# Exploring a minibinder for a nicotinate-nucleotide adenylyltransferase

The target is a probable nicotinate-nucleotide adenylyltransferase from Verrucomicrobiae.

Target sequence: MPENSPQRLALFGGTFDPVHNGHLELVEAAFRVCNVDRVIFVPCAQSPFKSGQATRANAEERFEMIENALAAREWGESRATVSRFEIDRPPPSYSWETAAQFSDLESDADWHWIVGTDQWEEIERWANPDILRELLTFIVVTRDGDEIEERDGWRHIPVPFEHPASATAIREGRGKPEWIPEPNREMVARIYGA

Starting binder: NKYDRELIEIEIEDPEDNDAEDAIEEVEEVLDEHPDAEEFFLMLEIFSDDDDSRFPYAGDRDEILEIFTDKAEDFFDKEYEDDDVALIAYIDIN

Predicted complex (target, then binder):
């Protein structure tokens, strides 16, 4: 009789403009606390700002920076990957669409989605919440003694995690070098002028 | 879903120089252009000192306007160290 449990797969959506070591350390925490087998980064497709005030990496640059960061990690082959699903589509992609697609591709997997506490507090207002609740266990990233409410019918696992890195600070040249994955330092300087 | 996409871009160097009411009115005008729609989707992206975040909301006109109002008021009331803060909304009709 087969004794294998389903793989525990986690989706990590975000802008990643740029991806930074806070994101990567969070994935490390998810491996430890949630016993997930693989994390899939899902960078969003993003329209340029109309005003042109902010420097932003385009979707291909954000995808490449995630690839570079993952290649530098020693997690073992296939523990973390990056998907083109959202960047190859017109923005925006809603979480239920992404979750449904991945669930169809690996229907035997136990799917998870990584969110912050602020997103979790409003999860029932997200598009198609019945689909999200059916398909996903939510990995809820918590800071500094956050309290997380149980929500009837929703599955979740809290992961305590804090990191000082901020994509906004990096984009403005105020990030610390240790926040930037080493293989991306030249790209970050070129894209954001840091 | 094939609907008009509306990008609402809010530029902030000093939130006290920008007005949540103008942003809310802009969203309200977009919603009111579609009086027969029963549901809207709002993808809200917030770029701030606390890192970047995305919120894929859905609701009827009043729910979406309430959500946006709360988020915009919070965004415009906050003090920021960084200049590269933004509130971006995509509105789709279901």
């Amino acid at each position: 009789m087969p004794e294998n449990s389903p793989q525990r797969l986690a989706l990590f959506g975000g802008t990643f403009d740029p991806v930074h070591n806070g994101h990567l350390e969070l994935v490390e925490a998810a491996f430890r606390v949630c016993n997930v087998d693989r994390v899939i980064f899902v960078p969003c497709a993003q329209s340029p700002f109309k005003s042109g005030q902010a420097t932003r990496a385009n979707a291909e640059e954000r995808f490449e920076m995630i690839e570079n960061a993952l290649a530098a990690r020693e997690w073992g082959e296939s523990r973390a990957t990056v998907s083109r699903f959202e960047i190859d589509r017109p923005p925006p992609s809603y979480s239920w669409e992404t979750a449904a697609q991945f669930s169809d591709l690996e229907s035997d997997a136990d799917w998870h989605w990584i969110v912050g506490t602020d997103q979790w507090e409003e999860i029932e207002r997200w598009a198609n919440p019945d689909i999200l609740r059916e398909l996903l266990t939510f990995i809820v990233v918590t800071r500094d003694g956050d309290e997380i409410e149980e929500r009837d019918g929703w599955r979740h696992i809290p992961v305590p995690f804090e990191h000082p890195a901020s994509a906004t600070a990096i984009r403005e040249g105020r990030g610390k070098p240790e926040w930037i994955p080493e293989p991306n330092r030249e790209m970050v300087a070129r894209i954001y002028g840091a | 879903n094939k609907y008009d996409r509306e990008l609402i871009e809010i530029e902030i160097e000093d939130p006290e120089d920008n007005d949540a009411e103008d942003a809310i009115e802009e969203v309200e005008e977009v919603l009111d252009e579609h009086p027969d729609a029963e549901e809207f989707f709002l993808m809200l992206e917030i770029f701030s000192d606390d890192d970047d975040s995305r919120f894929p909301y859905a609701g009827d006109r009043d729910e979406i306007l309430e959500i946006f109002t709360d988020k915009a008021e919070d965004f415009f009331d906050k003090e920021y160290e960084d200049d590269d803060v933004a509130l971006i909304a995509y509105i789709d009709i279901n």

Every structure and effect on binding described here is a computed estimate, not a measurement.

## 1. What does L7V do in the first strand?

Prediction: Binding is unchanged. The binder's Leu7 has no steady contact with the target, while the shorter valine rests against target Pro92. Meanwhile, binder Glu9 loses touch with target Lys50. The starting binder remains the parent sequence.

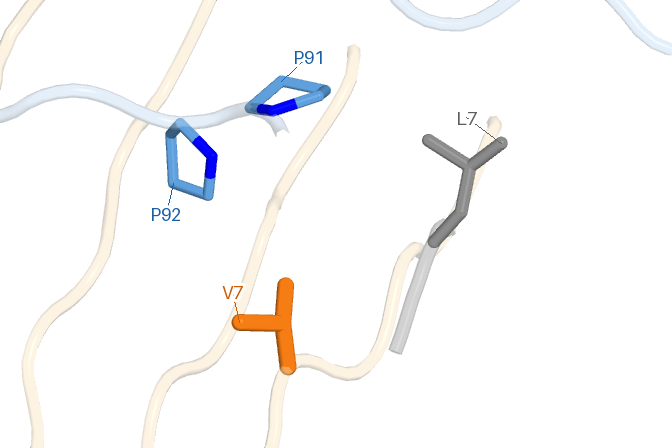
L7V near target Pro91 and Pro92, with the old binder overlaid on the new pose: old side chain gray, new one orange, target residues blue. Only one of the repeated predictions is pictured each time, with dashes for its possible hydrogen bonds; only those that persist from model to model count as bonds in the text.

## 2. How does D82S fare in a binder loop?

Prediction: The swap is advantageous. Binder Asp82 forms a salt bridge with target Arg174, but it also lies against Thr168 and the negatively charged Glu172. Neutral serine hydrogen-bonds to Arg174, plausibly keeping a useful link while relieving the repulsion. Binder Asp51 also gains a hydrogen bond to target His23. D82S joins the parent sequence.

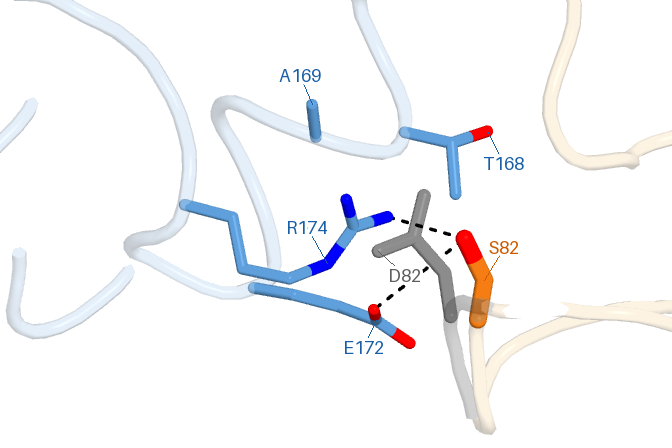
D82S with target Thr168, Glu172 and Arg174.

## 3. What about D51S, in another loop?

Prediction: This swap is tolerated. Binder Asp51 hydrogen-bonds to target His20, His23 and the Ala167 backbone, and serine keeps none of these links. New hydrogen bonds from binder Glu11 and Glu13 to the target's Ser51 may compensate. The parent sequence keeps its aspartate.

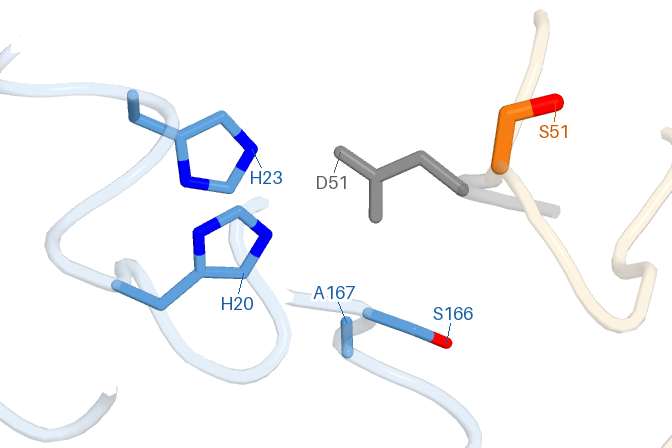
D51S beside target His20, His23 and Ala167.

## 4. What happens with E11F/A58T?

Prediction: The pair is disfavored by the calculation. In the binder's first strand, Glu11 lies against target Lys50, whereas phenylalanine meets Gln53. In the third strand, Thr58 preserves alanine's backbone hydrogen bond with target Arg125 and its contact with Ala127.

Removing an acid near a lysine could be costly, as could the loss of binder Ser82's bond to target Arg174. Neither swap is tested alone, and both are dropped.

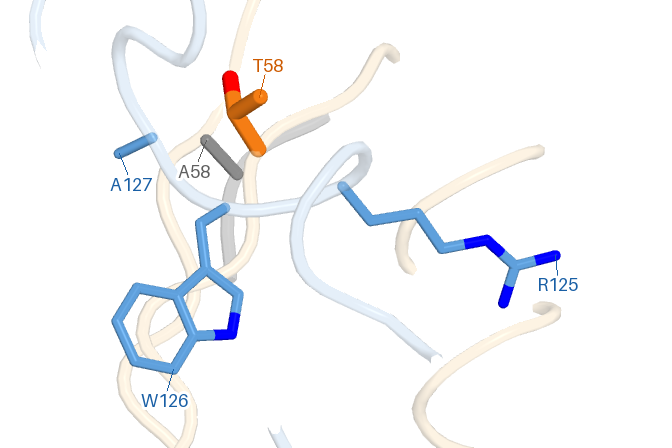
A58T alongside target Arg125, Trp126 and Ala127.

## 5. Where does K2R/L42M take the binder?

Prediction: Binding stays about the same. Binder Lys2, in the opening loop, has no steady partner, and arginine only grazes target Pro90. In the second strand, leucine and methionine at position 42 both just brush target Tyr94. Such light contacts probably contribute little, and the parent sequence stands.

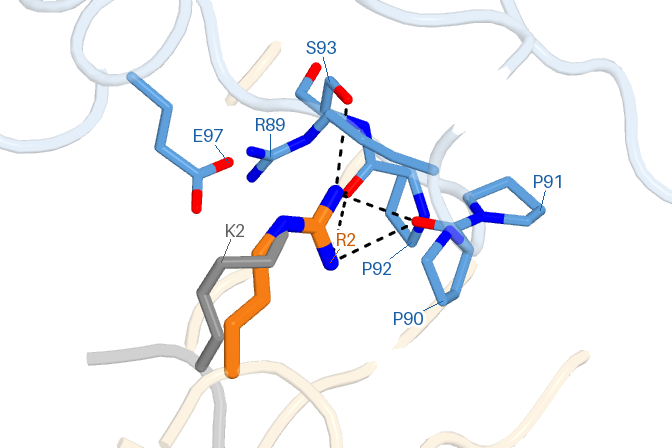
K2R near target Arg89, Pro90 and Pro91.

## 6. How does R54K play out in the third strand?

Prediction: This design is expected to be a weaker binder. Like arginine, binder Lys54 touches target Cys44 and bonds to Gln119 through its backbone. The losses lie elsewhere: binder Asp51 releases the target's Ala167 backbone, and binder Glu81 and Ser82 lose contacts with target Arg174. Arginine's broader tip may help settle the pose, though the local contacts do not explain the difference. Arg54 stays.

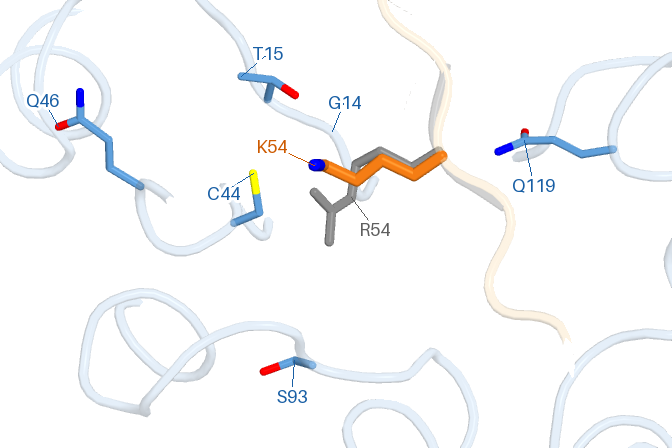
R54K with target Cys44, Gln46 and Gln119.

## 7. What does the calculation make of L7M?

Prediction: Binding is essentially unaffected. In the current parent sequence, Leu7 rests on target Pro92, while the more flexible methionine only skims Pro91 and Pro92. Binder Glu45 picks up a contact with target Gln46. Position 7 appears to accept several hydrophobic shapes, and leucine is retained.

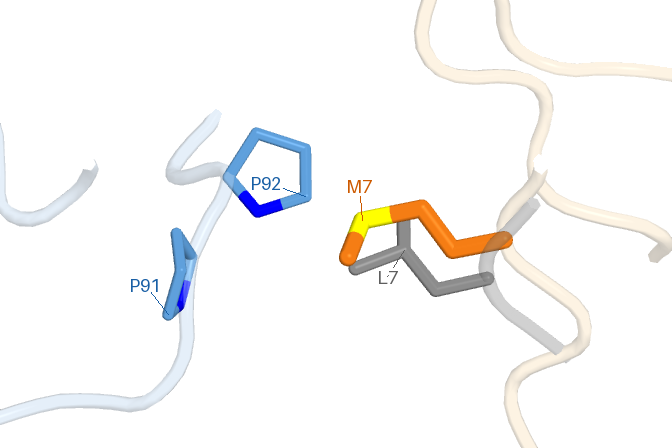
L7M beside target Pro91 and Pro92.

## 8. What follows from Y90W in the fourth strand?

Prediction: The swap is tolerated. Binder Tyr90 lightly touches target Gln46, Pro92 and Tyr94. The larger tryptophan settles against Ser47 and Pro92, and binder Glu9 gains a salt bridge with target Lys50. These additions bring no clear predicted benefit, so the parent sequence is unchanged.

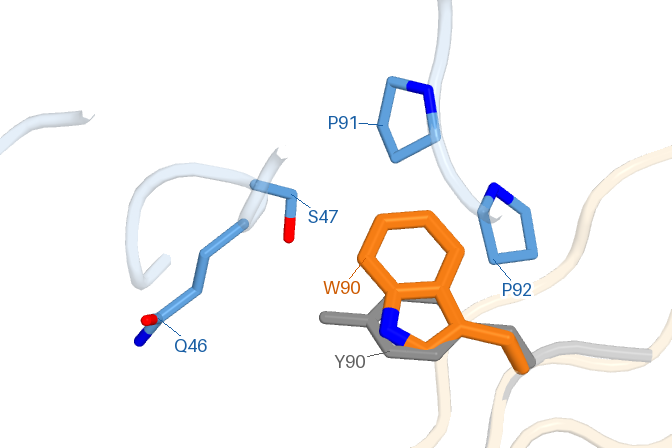
Y90W among target Gln46, Ser47, Pro91 and Pro92.

## 9. How does L42R/F55Y fare?

Prediction: Binding is greatly reduced. In the parent sequence, Leu42 brushes target Tyr94, and Phe55 in the third strand lies against target Asp118 and Gln119. The new design cannot be placed reliably on the target, so its contacts are unknown. A charge at 42 might disturb the fold, or a hydroxyl at 55 might crowd the interface. Both swaps are discarded.

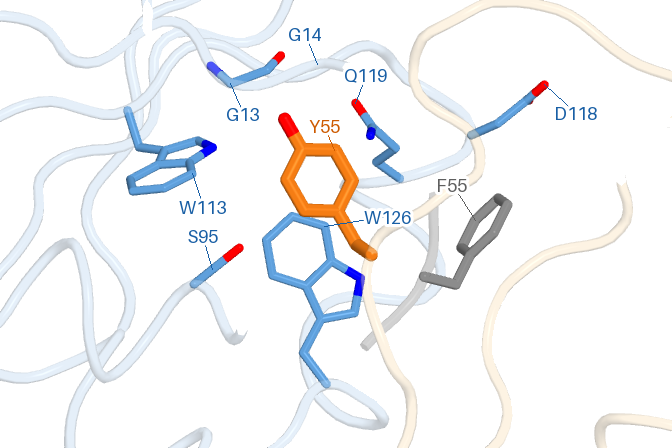
F55Y with target Asp118, Gln119 and Trp126.

## 10. What does P56L do in the third strand?

Prediction: The calculation strongly disfavors it. Binder Pro56 nestles against target Tyr94 and Trp126 and shares a backbone hydrogen bond with Ala127. Leucine keeps all three contacts, although binder Met43 loses target Tyr94 and binder Glu81 loses a contact with target Arg174. Proline's compact ring may provide a fit or backbone shape that leucine cannot match. Pro56 remains.

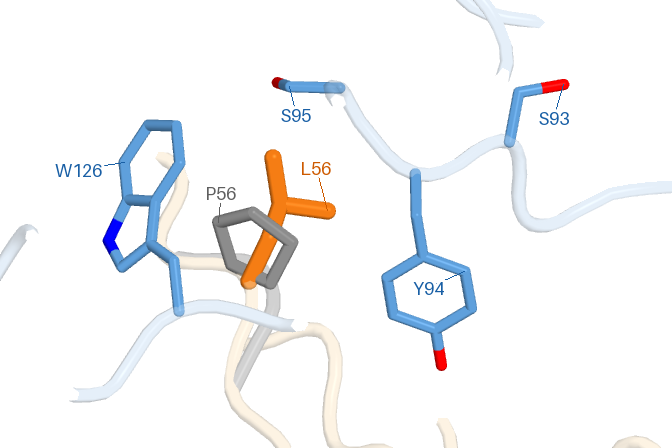
P56L next to target Tyr94, Ser95 and Trp126.

## 11. And F47N in the second strand?

Prediction: There is little change in binding. Binder Phe47 leans on target Arg56, while the smaller, polar asparagine only grazes Lys50 and Arg56. Binder Ser82 loses its bond to target Arg174, but binder Asp52 gains a salt bridge with Arg56, and binder Asp50 a backbone bond to target Thr168. These exchanges may balance out. The swap is not kept.

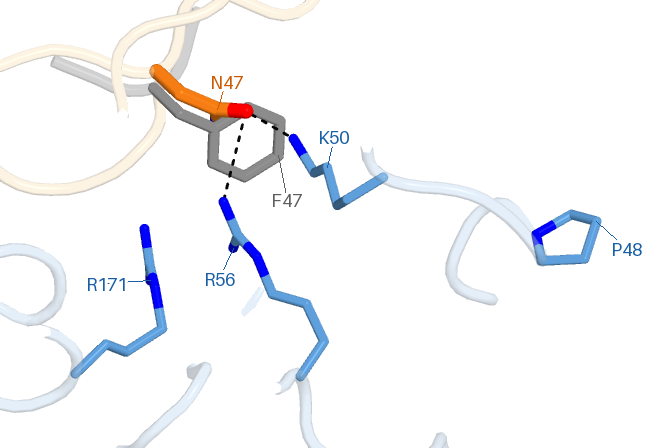
F47N near target Pro48, Lys50 and Arg56.

## 12. What comes of K2Q/P56K?

Prediction: Binding is much weaker. Neither lysine nor glutamine at binder position 2 has a steady target contact. Binder Lys56 preserves proline's contacts and adds hydrogen bonds to target Ser95 and the Ser93 backbone. Yet Met43 and Glu81 lose the same contacts as with P56L. That resemblance suggests the loss of proline is responsible, although K2Q is not tested separately. Neither swap is carried forward.

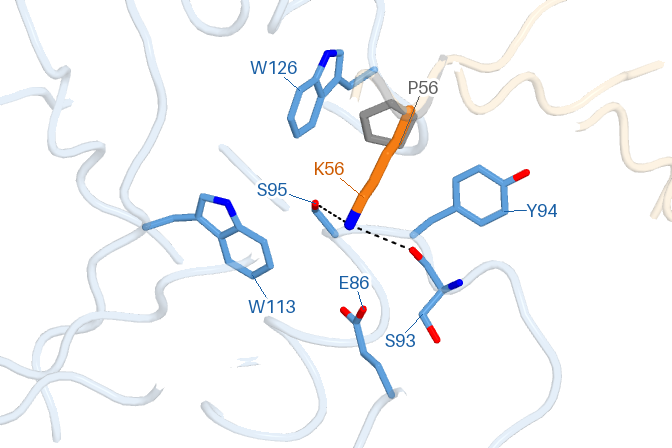
P56K with target Ser93, Tyr94, Ser95 and Trp126.

## 13. How does the binder respond to E13L/F47Y?

Prediction: Binding is improved. In the binder's first strand, Glu13 only brushes target Gln53, and leucine has no steady partner. Binder Tyr47 keeps phenylalanine's contact with target Arg56, adds one with Phe49 and hydrogen-bonds to Gln46. The backbones of binder Leu42 and Met43 also gain bonds to target Tyr94.

Tyrosine seems suited to this mix of aromatic and polar neighbors, but the two swaps cannot be credited separately. Both enter the parent sequence.

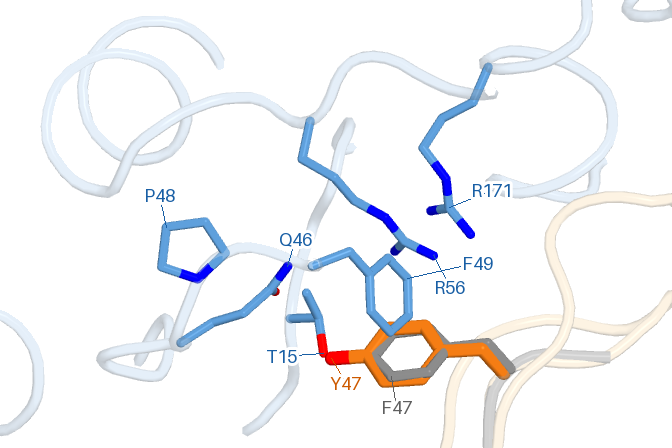
F47Y among target Gln46, Phe49 and Arg56.

## 14. What is the effect of D84M in the loop before the fourth strand?

Prediction: The swap is damaging. Binder Asp84 forms salt bridges with target Arg56 and Arg171. Methionine still touches target Ala54, Arg171 and Glu172 and keeps the backbone bond to Glu172, but it cannot pair with either charge. Losing both bridges probably outweighs the contacts gained elsewhere. Asp84 stays.

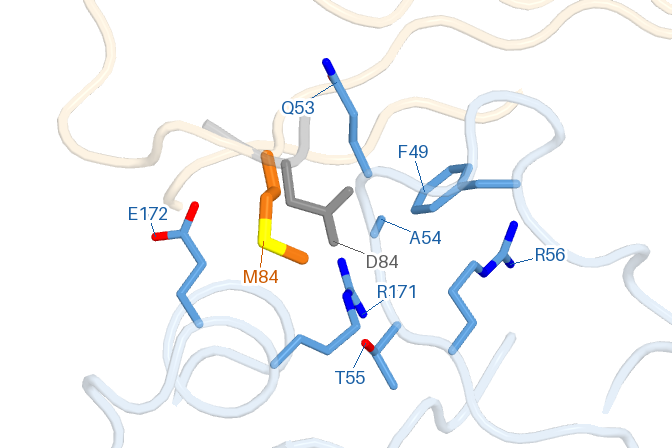
D84M with target Ala54, Arg56, Arg171 and Glu172.

## 15. What does K2R do on its own?

Prediction: Binding is unchanged. Binder Lys2 still lacks a steady partner, and arginine now just reaches target Glu97. Binder Ile88 gains a contact with target Pro48. The charges at position 2 and Glu97 are complementary, but so faint an encounter probably adds little. The parent sequence stands.

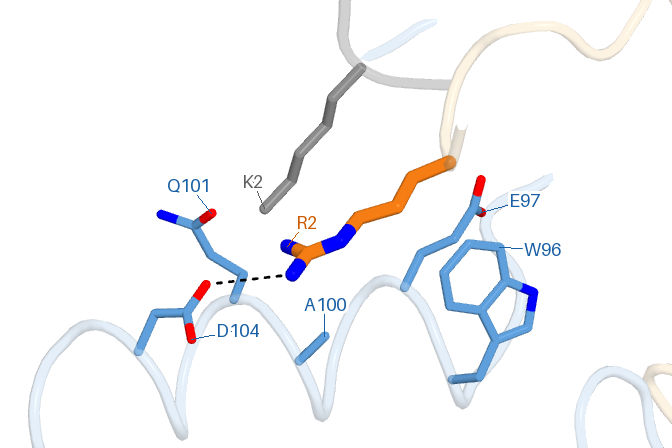
K2R near target Trp96, Glu97 and Gln101, with the old binder overlaid on the new pose.

## 16. Where does E45M/F55L lead?

Prediction: This design is expected to bind more weakly. Binder Glu45, in the second strand, grazes target Cys44, while methionine rests on Gln46. Binder Leu55 keeps target Gln119 but loses phenylalanine's contact with Asp118. Binder Arg5 also loses its contact with target Tyr94 and its salt bridge with Glu97. Leucine may fill the site less well than a flat ring, though E45M could contribute too. Both are dropped.

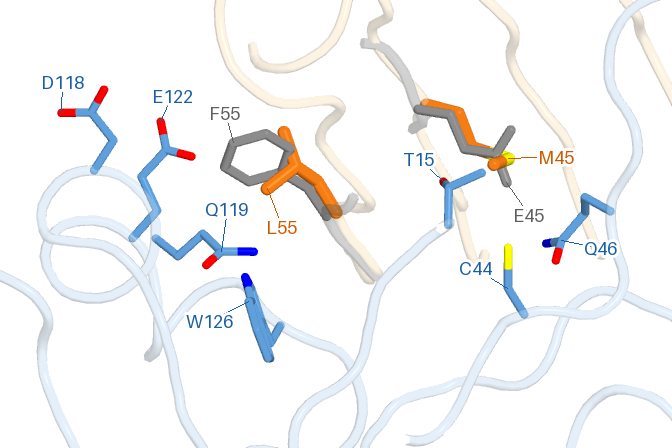
F55L and E45M with target Cys44, Gln46, Asp118 and Gln119.

## What does this target want from a binder?

The best design combines E13L/F47Y/D82S. Its predicted binding is much stronger than the starting binder's, and its interface is modelled with confidence.

Final binder: NKYDRELIEIEILDPEDNDAEDAIEEVEEVLDEHPDAEEFFLMLEIYSDDDDSRFPYAGDRDEILEIFTDKAEDFFDKEYESDDVALIAYIDIN

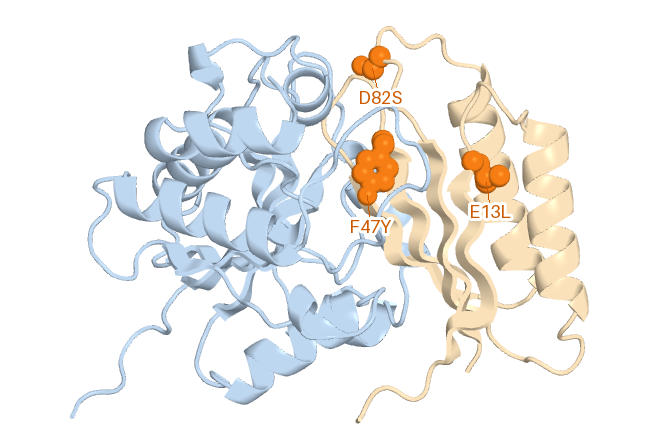
The final complex, with the target pale blue, the binder pale orange and side chains that differ from the start as orange spheres.

The predictions favor preserving the binder's third strand, which runs from Arg54 to Ala58 and bonds through its backbone to target Gln119, Arg125 and Ala127. They prefer arginine to lysine at 54, and proline at 56 against target Tyr94 and Trp126. Phenylalanine is the safest choice at 55, although its replacements come only in paired swaps.

In the loop facing target Glu172 and Arg174, the calculation favors a small, neutral hydrogen-bonding residue at binder position 82. At 84 it favors an acid that can bridge target Arg56 and Arg171. Tyrosine at binder position 47, together with Leu13, is favored near target Gln46, Phe49 and Arg56. Binder positions 2, 7, 51 and 90 tolerate the single swaps tried.

The predictions argue against replacing Pro56, putting an acid beside target Glu172 at position 82, removing the charge at 84, or introducing L42R/F55Y. They also caution against trusting extra contacts alone, since a side chain can gain hydrogen bonds in a design whose predicted binding falls sharply.